# Designing an antibody Fv against YgiN

The target is the quinol monooxygenase YgiN from Bacteroidota (residues unprefixed): MQSTNNISLTAEIKILPGFEKEVLASAEMVWIATRKEIGCEAFLFNMKKEEPHVIVFFEVFKSQADFDAHVGFDHTVTFINFLKGKVVGDGPSLTFLNQYKD

The starting Fv (heavy chain H:, light chain L:, each numbered sequentially) is: VH: EVQLQQFGAELVKPGASVKISCKASGYTDTQYTTDWVKQSHGKSLEWIGDIIADDGFTVYNQKFKGKATLTVDKSSSTAYMELRSLTSEDTAIYYCARQDLVNGYHWGQGTSVTVSS VL: DIVMTQSPSSLSVSAGEKVTMSCKSSQSSSSLYLRILLFAWYQQKPGQPPKLLISGVSHRQSGVPDRFTGSGSGTDFTLTISSVQAEDLAVYYCQNSTLYSKTFGAGTKLELK

A model of the two together, with the target as the first chain:
């Protein structure tokens, strides 16, 4: 039976016109680094088919502590800071999920 | 080892301006952000604003709009803050702090600005 | 803007004792999870600049002793020192950040008896 300790979420980032190249480059850097985190089980980098300027990260971490660590790592903080002035809203929009089956 | 260098003291007259610097050494070329923080004697920390080195994009605490101007010189890895129309209420220690991709979050030792007639 | 309320304003304890200090945020907004995840604790020893201890609510920075533990959710956050040492004499500040704003609490001063 699946453990419910995992932290599963999507992060959605809507890029403002003209900032696609630099935001996607920064997102690739955080994607590379996050996949090396011991607590990261999945970190999938997607674009919406019908809105190709919208990044969707699908993320799974082993525990709440591992997700907290992810948020506090230099690569994550640097990525978040870089989004200023380049995306809609106050940064990534997070939707937390209950993992139904794996 | 990473370091942020700030000059230790500035004595200035009311109504004048001062420009203080924050020079980084030991840092790698990354996407970095510099924060500026005010601390009056015996009081808490107040965030003034930050600046992204790559494009110079700035965010200011509303309290400091019109008082502070943040700039960066990427070639020298130096961030600057200019304070204008100085009054005794601007007397404080001013810290810079820098987040980058691999070197963490480090603080300078602070610049003491004293506004005295 | 978010107001961060720290309590108590000061603590006086003996070495080896456990201390807990709290920080409460005035707002829980539609970007609550982002703001919570950008939550941090700082230590400022006398005559020194602040030092980041904990980010992401509970993530201890490199070199920070494991006696320091951050926790919390929603609007309520705590910093716990499981066995206070002499070198822990400092003022502790919480901070909440949004993409466009950062707010410090007023601080909790830790003193040793």
């Amino acid at each position: 039976m699946q453990s419910t300790n995992n932290i599963s979420l999507t992060a959605e980032i809507k890029i403002l016109p003209g900032f696609e190249k630099e935001v996607l480059a920064s997102a690739e850097m955080v994607w590379i680094a996050t996949r090396k985190e011991i607590g990261c089980e999945a970190f999938l980098f997607n674009m919406k088919k019908e809105e190709p300027h919208v990044i969707v990260f699908f993320e799974v971490f082993k525990s709440q502590a591992d997700f907290d660590a992810h948020v506090g790592f230099d690569h994550t903080v640097t990525f978040i800071n870089f989004l200023k002035g380049k995306v809609v809203g106050d940064g990534p929009s997070l939707t937390f999920l209950n993992q139904y089956k794996d | 080892e990473v370091q942020l260098q700030q000059f230790g003291a500035e004595l200035v007259k009311p109504g004048a301006s001062v420009k203080i610097s924050c020079k980084a050494s030991g840092y790698t070329d990354t996407q970095y952000t510099t924060d500026w923080v005010k601390q009056s004697h015996g009081k808490s920390l107040e965030w003034i604003g930050d600046i992204i080195a790559d494009d110079g994009f700035t965010v200011y605490n509303q309290k400091f709009k019109g008082k502070a101007t943040l700039t960066v010189d990427k070639s020298s890895s130096t961030a600057y803050m200019e304070l204008r129309s100085l009054t005794s209420e601007d007397t404080a220690i001013y810290y810079c702090a820098r987040q980058d991709l691999v070197n963490g979050y480090h603080w300078g030792q602070g610049t003491s600005v004293t506004v005295s007639s | 803007d978010i107001v961060m309320t720290q309590s108590p304003s000061s603590l006086s304890v003996s070495a080896g004792e456990k201390v807990t200090m709290s920080c409460k945020s005035s707002q829980s907004s539609s970007s609550l999870y982002l703001r919570i995840l950008l939550f941090a604790w700082y230590q400022q020893k006398p005559g020194q600049p602040p030092k980041l201890l904990i980010s992401g609510v509970s993530h201890r920075q490199s070199g920070v002793p494991d006696r320091f533990t951050g926790s919390g959710s929603g609007t309520d956050f705590t910093l716990t020192i499981s066995s206070v040492q002499a070198e822990d004499l400092a003022v502790y500040y919480c901070q909440n950040s949004t993409l466009y704003s950062k707010t410090f609490g007023a601080g909790t001063k830790l003193e040793l008896k």

Nothing here has been assayed: all structures and effects on binding are a model's predictions.

1. What does H:V59→I/L:L37→I do to the starting design? It is predicted to diminish binding greatly, so the start remains the current lead. H:V59 in CDR-H2 only grazes K84, and L:L37 in CDR-L1 only grazes V71. Both swaps preserve hydrophobic character, yet the variant cannot be placed reliably on the target. Such faint contacts do not explain the loss.

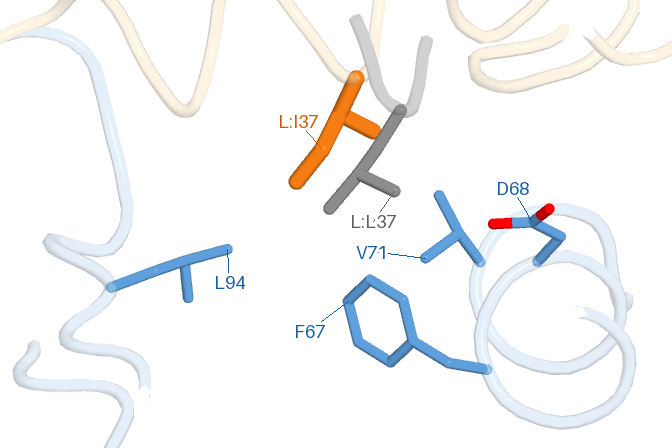
L:L37→I near F67, D68, V71 and L94, with the old side chain gray, the new one orange and target residues blue. Dashes in these pictures mark polar contacts in a single prediction; the text follows the consensus of the predictions, so the two can differ.

2. How does H:Q31→R/H:D54→Y fare? It outperforms the start in silico and becomes the current lead. In CDR-H1, H:R31 trades glutamine's hydrogen bond to S26 for packing against M29. In CDR-H2, H:Y54 adds contact with E22, and both positions still meet F82. Longer side chains may cover this helical surface better, and removing a negative charge near E22 may help, but neither mutation is tested alone.

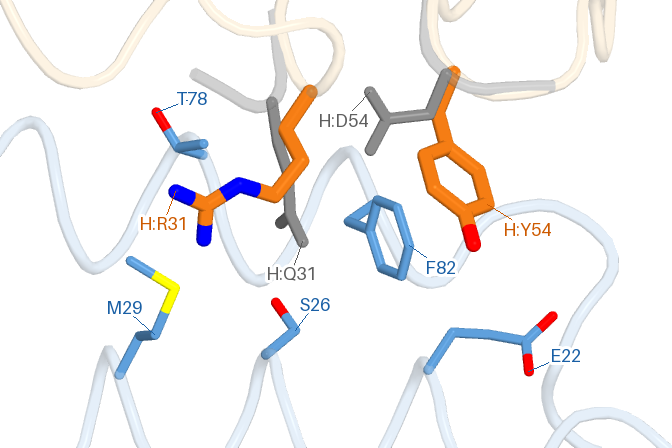
H:Q31→R and H:D54→Y beside E22, S26, M29, T78 and F82.

3. What comes of H:D50→E/L:R35→Q? The variant is less likely to bind, by the model, and is set aside. H:E50 in CDR-H2 retains aspartate's packing and salt bridge with K84, while neither residue at L:35 in CDR-L1 holds a steady contact. The longer acid might fit less comfortably, or the lost positive charge might matter, but the contacts show no clear cause.

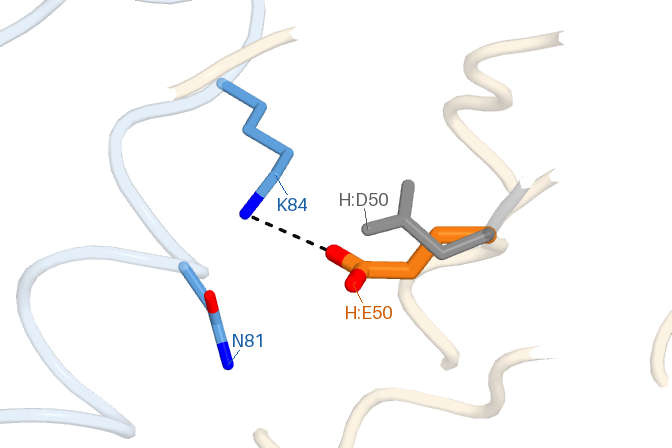
H:D50→E beside N81 and K84.

4. What happens with L:G56→Y/L:L99→Y/L:Y100→V? It underperforms badly in silico and is dropped. In the current lead's CDR-L3, L:L99 rests against I80, L83, K84 and D90, while L:Y100 lies on K84 and hydrogen-bonds to the G85 backbone. L:G56 in CDR-L2 skims D68, V71 and G72. The variant has no dependable placement. Valine cannot make tyrosine's side-chain hydrogen bond, and a ring replacing glycine may crowd the target helix.

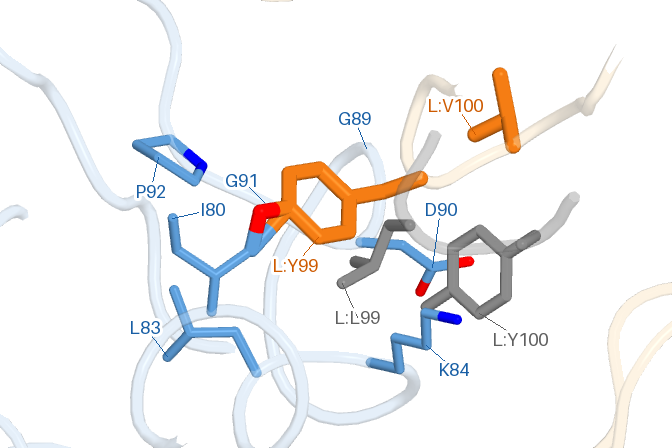
L:L99→Y and L:Y100→V among I80, L83, K84 and D90.

5. Where does H:D50→M/H:F57→L/H:G104→L take the design? It is predicted to diminish binding sharply, and the current lead stands. H:D50 normally pairs with K84, H:F57 covers K84 and G85, and H:G104 in CDR-H3 brushes D74. No convincing complex emerges afterward. Methionine cannot form the salt bridge, a plausible cost, though the lost ring or the bulk replacing glycine could also contribute.

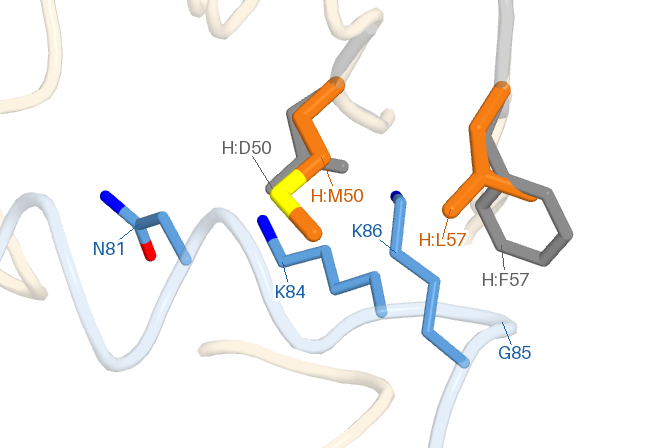
H:F57→L and H:D50→M overlaid on the earlier pose, near N81, K84, G85 and K86.

6. How does L:L34→S/L:G56→R compare with the current lead? By the model it is far less likely to bind, so neither mutation stays. Serine shortens a CDR-L1 side chain that leans on D90, and arginine puts a long, charged group where glycine sits close to D68, V71 and G72. Crowding is possible, but the variant's position is too uncertain to show new contacts.

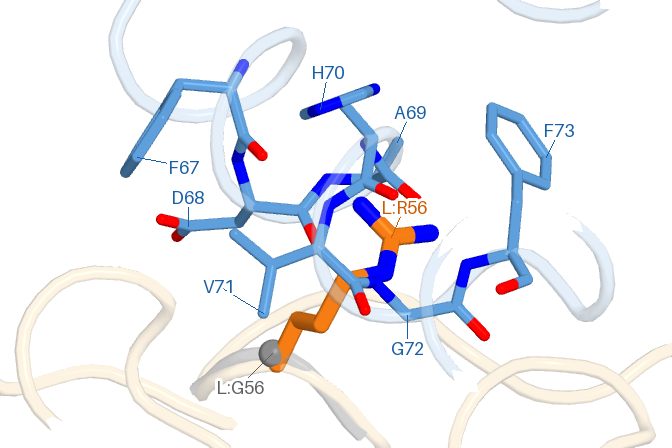
L:G56→R overlaid on the earlier pose, along target residues F67 to F73.

7. What is the effect of H:G104→H/L:T98→R? In silico it underperforms by a wide margin and is discarded. The old residues lightly touch D74 and D90, respectively, but neither replacement engages the target steadily, despite those nearby acids. Elsewhere H:Q99 loses its hydrogen bond to D74, H:L101 leaves H75 and H:I52 leaves K84. These losses apparently outweigh new packing on T78 and S93.

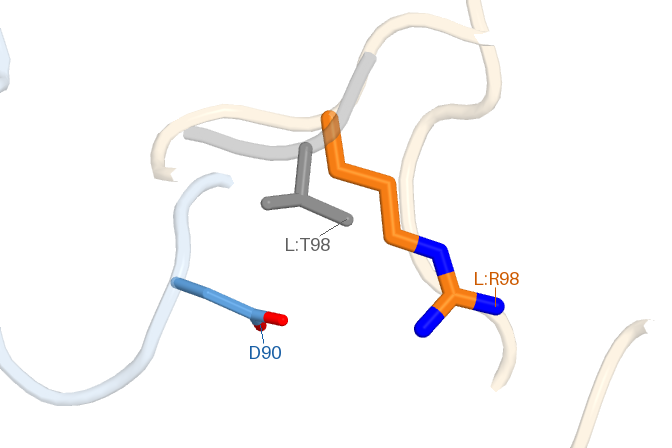
L:T98→R near D90.

8. What about H:V59→T/L:T98→M? Predicted binding is essentially unchanged, and the current lead is retained. Threonine, similar in shape to valine, grazes K84 just as lightly. Methionine in CDR-L3 gives up a marginal contact with D90, while neighboring L:L99 gains a backbone hydrogen bond to K84. Both mutated positions appear peripheral.

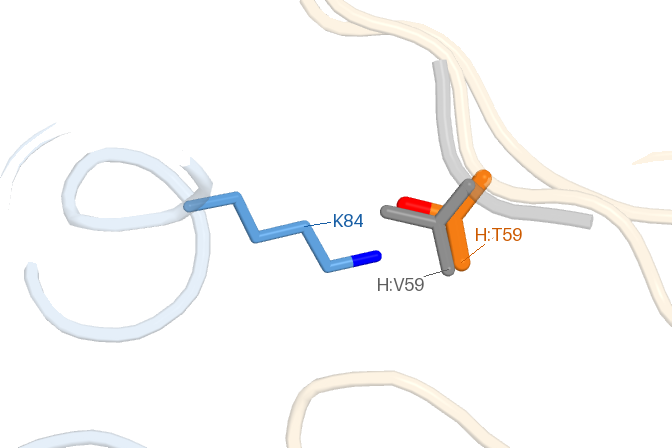
H:V59→T near K84.

9. How does the design respond to H:I52→F/L:L34→I? It becomes much less likely to bind, by the model, and the pair is rejected. H:I52 in CDR-H2 sits against F82 and K84, and L:L34 against D90, whereas the variant finds no trustworthy fit. A phenyl ring may be too large here, or isoleucine's branching close to the backbone may disturb CDR-L1.

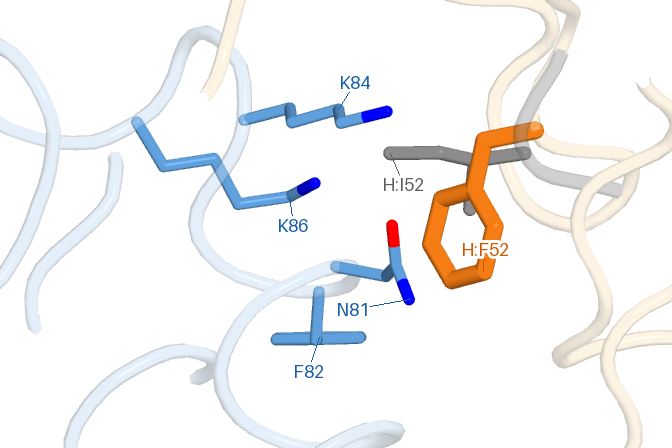
H:I52→F beside N81, F82, K84 and K86.

10. What follows from L:G56→K/L:Y100→P? The pair is predicted to diminish binding severely and is not kept. Proline removes the ring that lies on K84, along with the hydroxyl suited to bonding the G85 backbone, and it constrains the loop. Lysine adds length where glycine skims the helix around G72. Either could be responsible, since the new complex cannot be modelled with confidence.

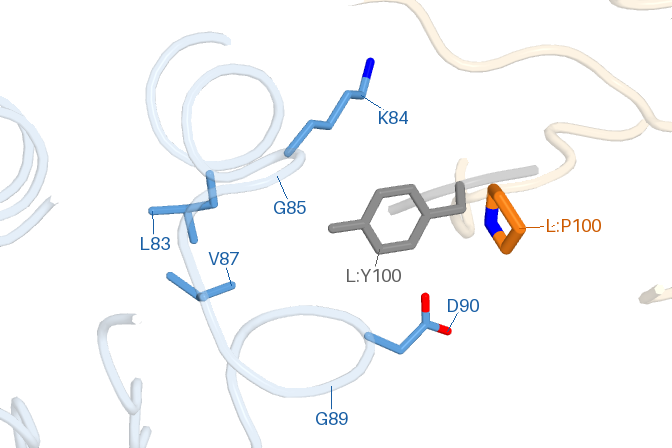
L:Y100→P overlaid on the earlier pose, near L83, K84, G85 and D90.

11. How does H:D50→Y/H:L101→N/L:Y33→V turn out? It heavily underperforms the current lead in silico and goes no further. The round removes the acid paired with K84, makes the CDR-H3 residue on H75 and T78 polar, and shrinks the CDR-L1 side chain touching F96. With three contact points altered and no reliable bound arrangement, the cost cannot be apportioned.

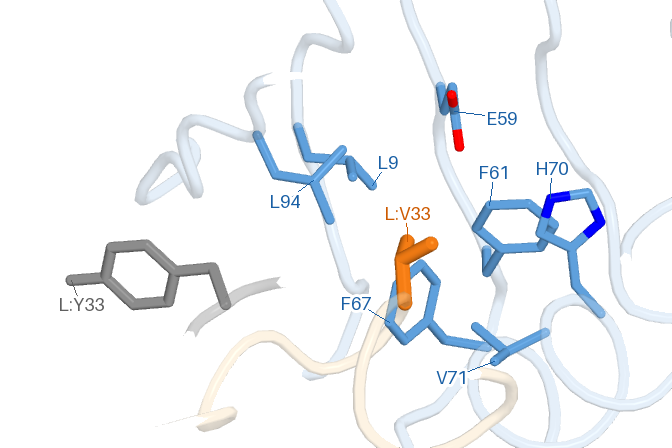
L:Y33→V overlaid on the earlier pose, with target residues F61, F67, H70, V71 and L94.

12. What does L:R35→I/L:G56→S/L:Y100→R bring? This variant is far less likely to bind, by the model, leaving the current lead in place. L:R35 has no steady contact to lose. Arginine at L:100 replaces the tyrosine on K84 and G85 with a charge that the lysine may repel, and even serine may be awkward at L:56 if the loop needs glycine's flexibility. No settled complex is available to check either idea.

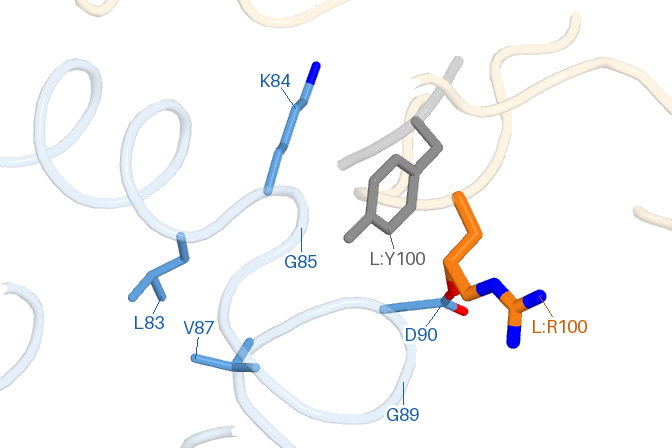
L:Y100→R near K84, G85, V87 and D90.

13. What if the mutations are L:L34→M/L:G56→R? They are predicted to diminish binding steeply and are abandoned. L:R56 presses on G72, which glycine only skims, while L:M34 exchanges packing on D90 for a glancing touch of I80. The Fv shifts, gaining hydrogen bonds from H:R31 to S26 and H:Y32 to D74, but separating H:Q99 from D74, H:L101 from H75 and H:I52 from F82. Making room for arginine may displace the wider interface.

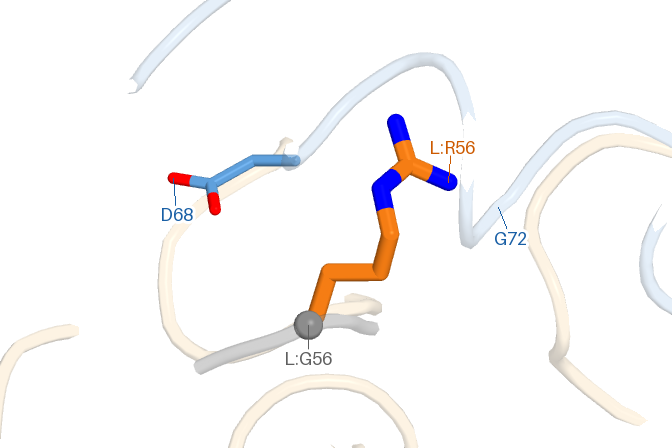
L:G56→R near D68 and G72, with the old binder overlaid on the new pose.

14. How does L:L32→G/L:L99→F perform? It is predicted to boost binding and becomes the current lead. L:F99 keeps leucine's contacts with I80, L83, K84 and D90 and extends to V87 and G91, although H:I52 loses its packing on K84. The ring seems to fill the space between the target's helix and loop more fully. L:32 has no steady contact before or after, but glycine could reshape CDR-L1, so the gain belongs to the pair.

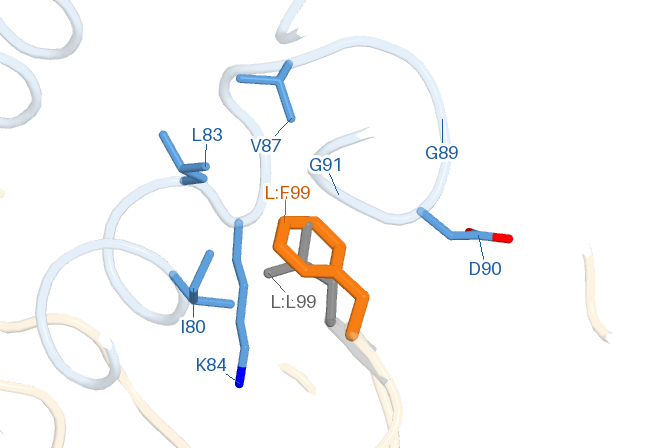
L:L99→F among I80, L83, K84, V87, D90 and G91.

15. What results from L:L34→G/L:L37→N/L:Q61→R? The variant is more likely to bind, by the model, and all three mutations carry forward. In the round 14 design, L:L34 merely brushes P92; glycine instead forms a backbone-to-backbone hydrogen bond with L94 on a target strand. In CDR-L2, L:R61 replaces a faint touch of G72 with a salt bridge to D74. L:N37 surrenders leucine's packing on F67, V71 and L94 and only grazes V71. The new polar links plausibly outweigh that loss, along with a hydrogen bond gained between H:T33 and N81.

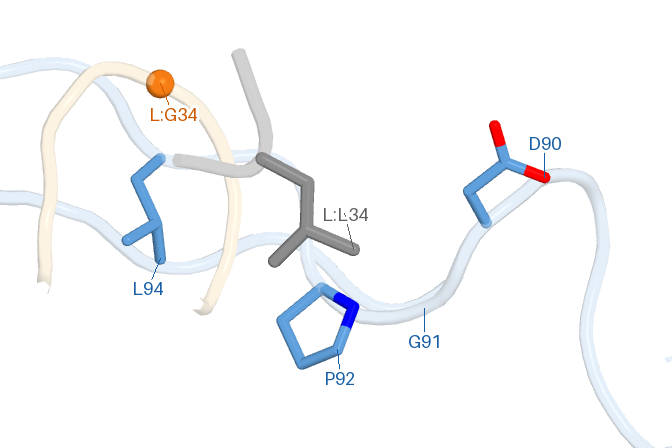
L:L34→G beside D90, G91, P92 and L94.

16. Where does L:G34→F/L:R61→L leave things? It underperforms in silico, so glycine and arginine stay. L:F34 rests on P92 in place of the backbone bond to L94, and uncharged L:L61 loses the D74 salt bridge without finding another partner. Heavy-chain hydrogen bonds to N81 and T78 also disappear, though light-chain ones form to D68 and G85. This supports the value of the L94 and D74 links without separating them.

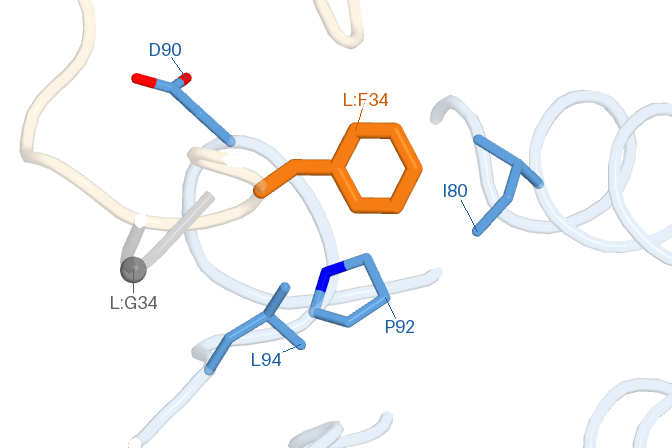
L:G34→F near I80, D90, P92 and L94, with the old binder overlaid on the new pose.

17. What does the model make of H:R31→E/L:H59→Y? The variant is about as likely to bind as the current lead, which is kept. H:E31 holds on to F82 but loses M29, while tyrosine in CDR-L2 meets A69 and F73 just as histidine does. Elsewhere H:Y54 gains K86 and H:T33 loses its bond to N81. Unless the mutations offset each other, a positive charge at H:31 seems dispensable.

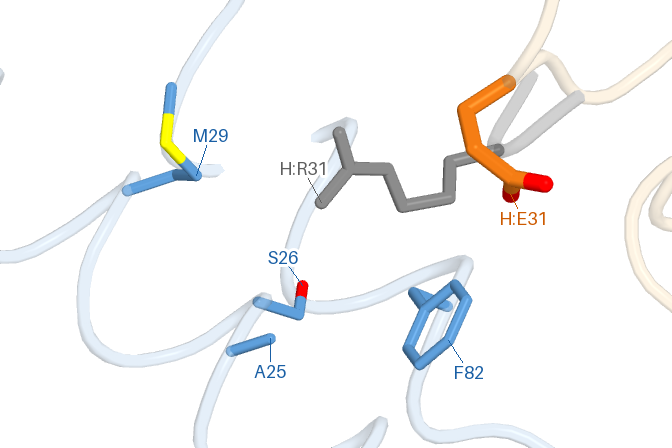
H:R31→E beside A25, S26, M29 and F82.

18. How does H:D100→H/L:G56→K/L:H59→L fare? It is predicted to diminish binding greatly and is not adopted. In CDR-H3, the backbone hydrogen bond from H:D100 to T78 gives way to histidine's slight touch of D74. L:L59 loses the packing on A69 and F73, and L:K56 only skims D68, A69 and G72, as glycine does. The Fv shifts and sheds hydrogen bonds to N81 and D74, suggesting that the disruption spreads beyond the mutated sites.

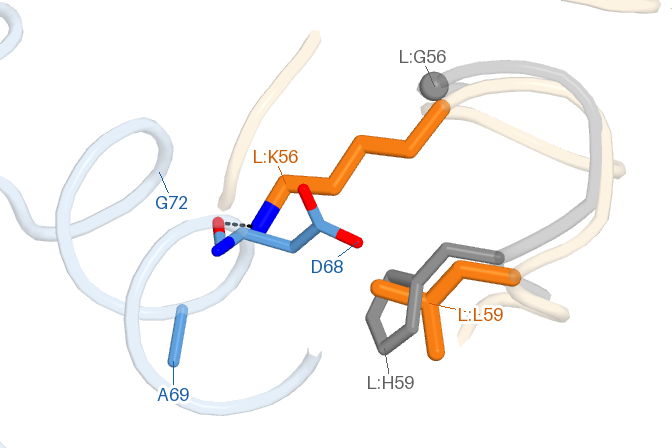
L:G56→K and L:H59→L near D68, A69 and G72, with the old binder overlaid on the new pose.

The best design comes from round 15 and far outperforms the start in silico, with a confidently predicted interface. It carries H:Q31→R/H:D54→Y/L:L32→G/L:L34→G/L:L37→N/L:Q61→R/L:L99→F.

Its sequence is: VH: EVQLQQFGAELVKPGASVKISCKASGYTDTRYTTDWVKQSHGKSLEWIGDIIAYDGFTVYNQKFKGKATLTVDKSSSTAYMELRSLTSEDTAIYYCARQDLVNGYHWGQGTSVTVSS VL: DIVMTQSPSSLSVSAGEKVTMSCKSSQSSSSGYGRINLFAWYQQKPGQPPKLLISGVSHRRSGVPDRFTGSGSGTDFTLTISSVQAEDLAVYYCQNSTFYSKTFGAGTKLELK

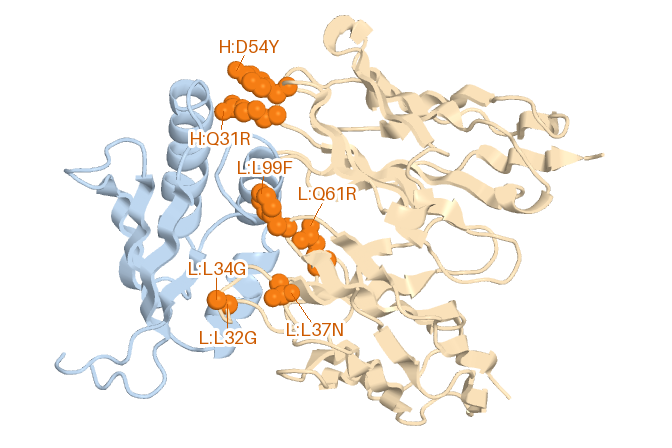
The whole final complex, with the target pale blue, the binder pale orange and side chains that differ from the start as orange spheres.

What does YgiN want from a binder? The predictions favor broad coverage of the helix from D74 to L83 and the loop beyond it. K84 is met by aspartate at H:50 and surrounded by aromatic rings at H:57, L:99 and L:100, with L:F99 also reaching I80, L83, D90 and G91. F82 is covered by H:I52, H:Y54 and a long side chain at H:31, whose charge seems secondary. CDR-H3 holds the helix through the H:Q99 hydrogen bond to D74, backbone bonds from H:D100 and H:L101 to T78, and leucine packing on H75, while H:T33 bonds to N81.

Around that core, the predictions favor complementary charges: L:R61 with D74, H:D55 with K86 and, in the final complex, L:R35 with D90. They also favor glycine at L:34, whose backbone pairs with L94, and a ring, histidine or tyrosine, at L:59 against A69 and F73.

The predictions argue against replacing L:G56, H:G104, H:D50 or L:Y100, since every variant that does so underperforms. Those mutations always come with others, so the warnings rest on recurring patterns rather than isolated tests.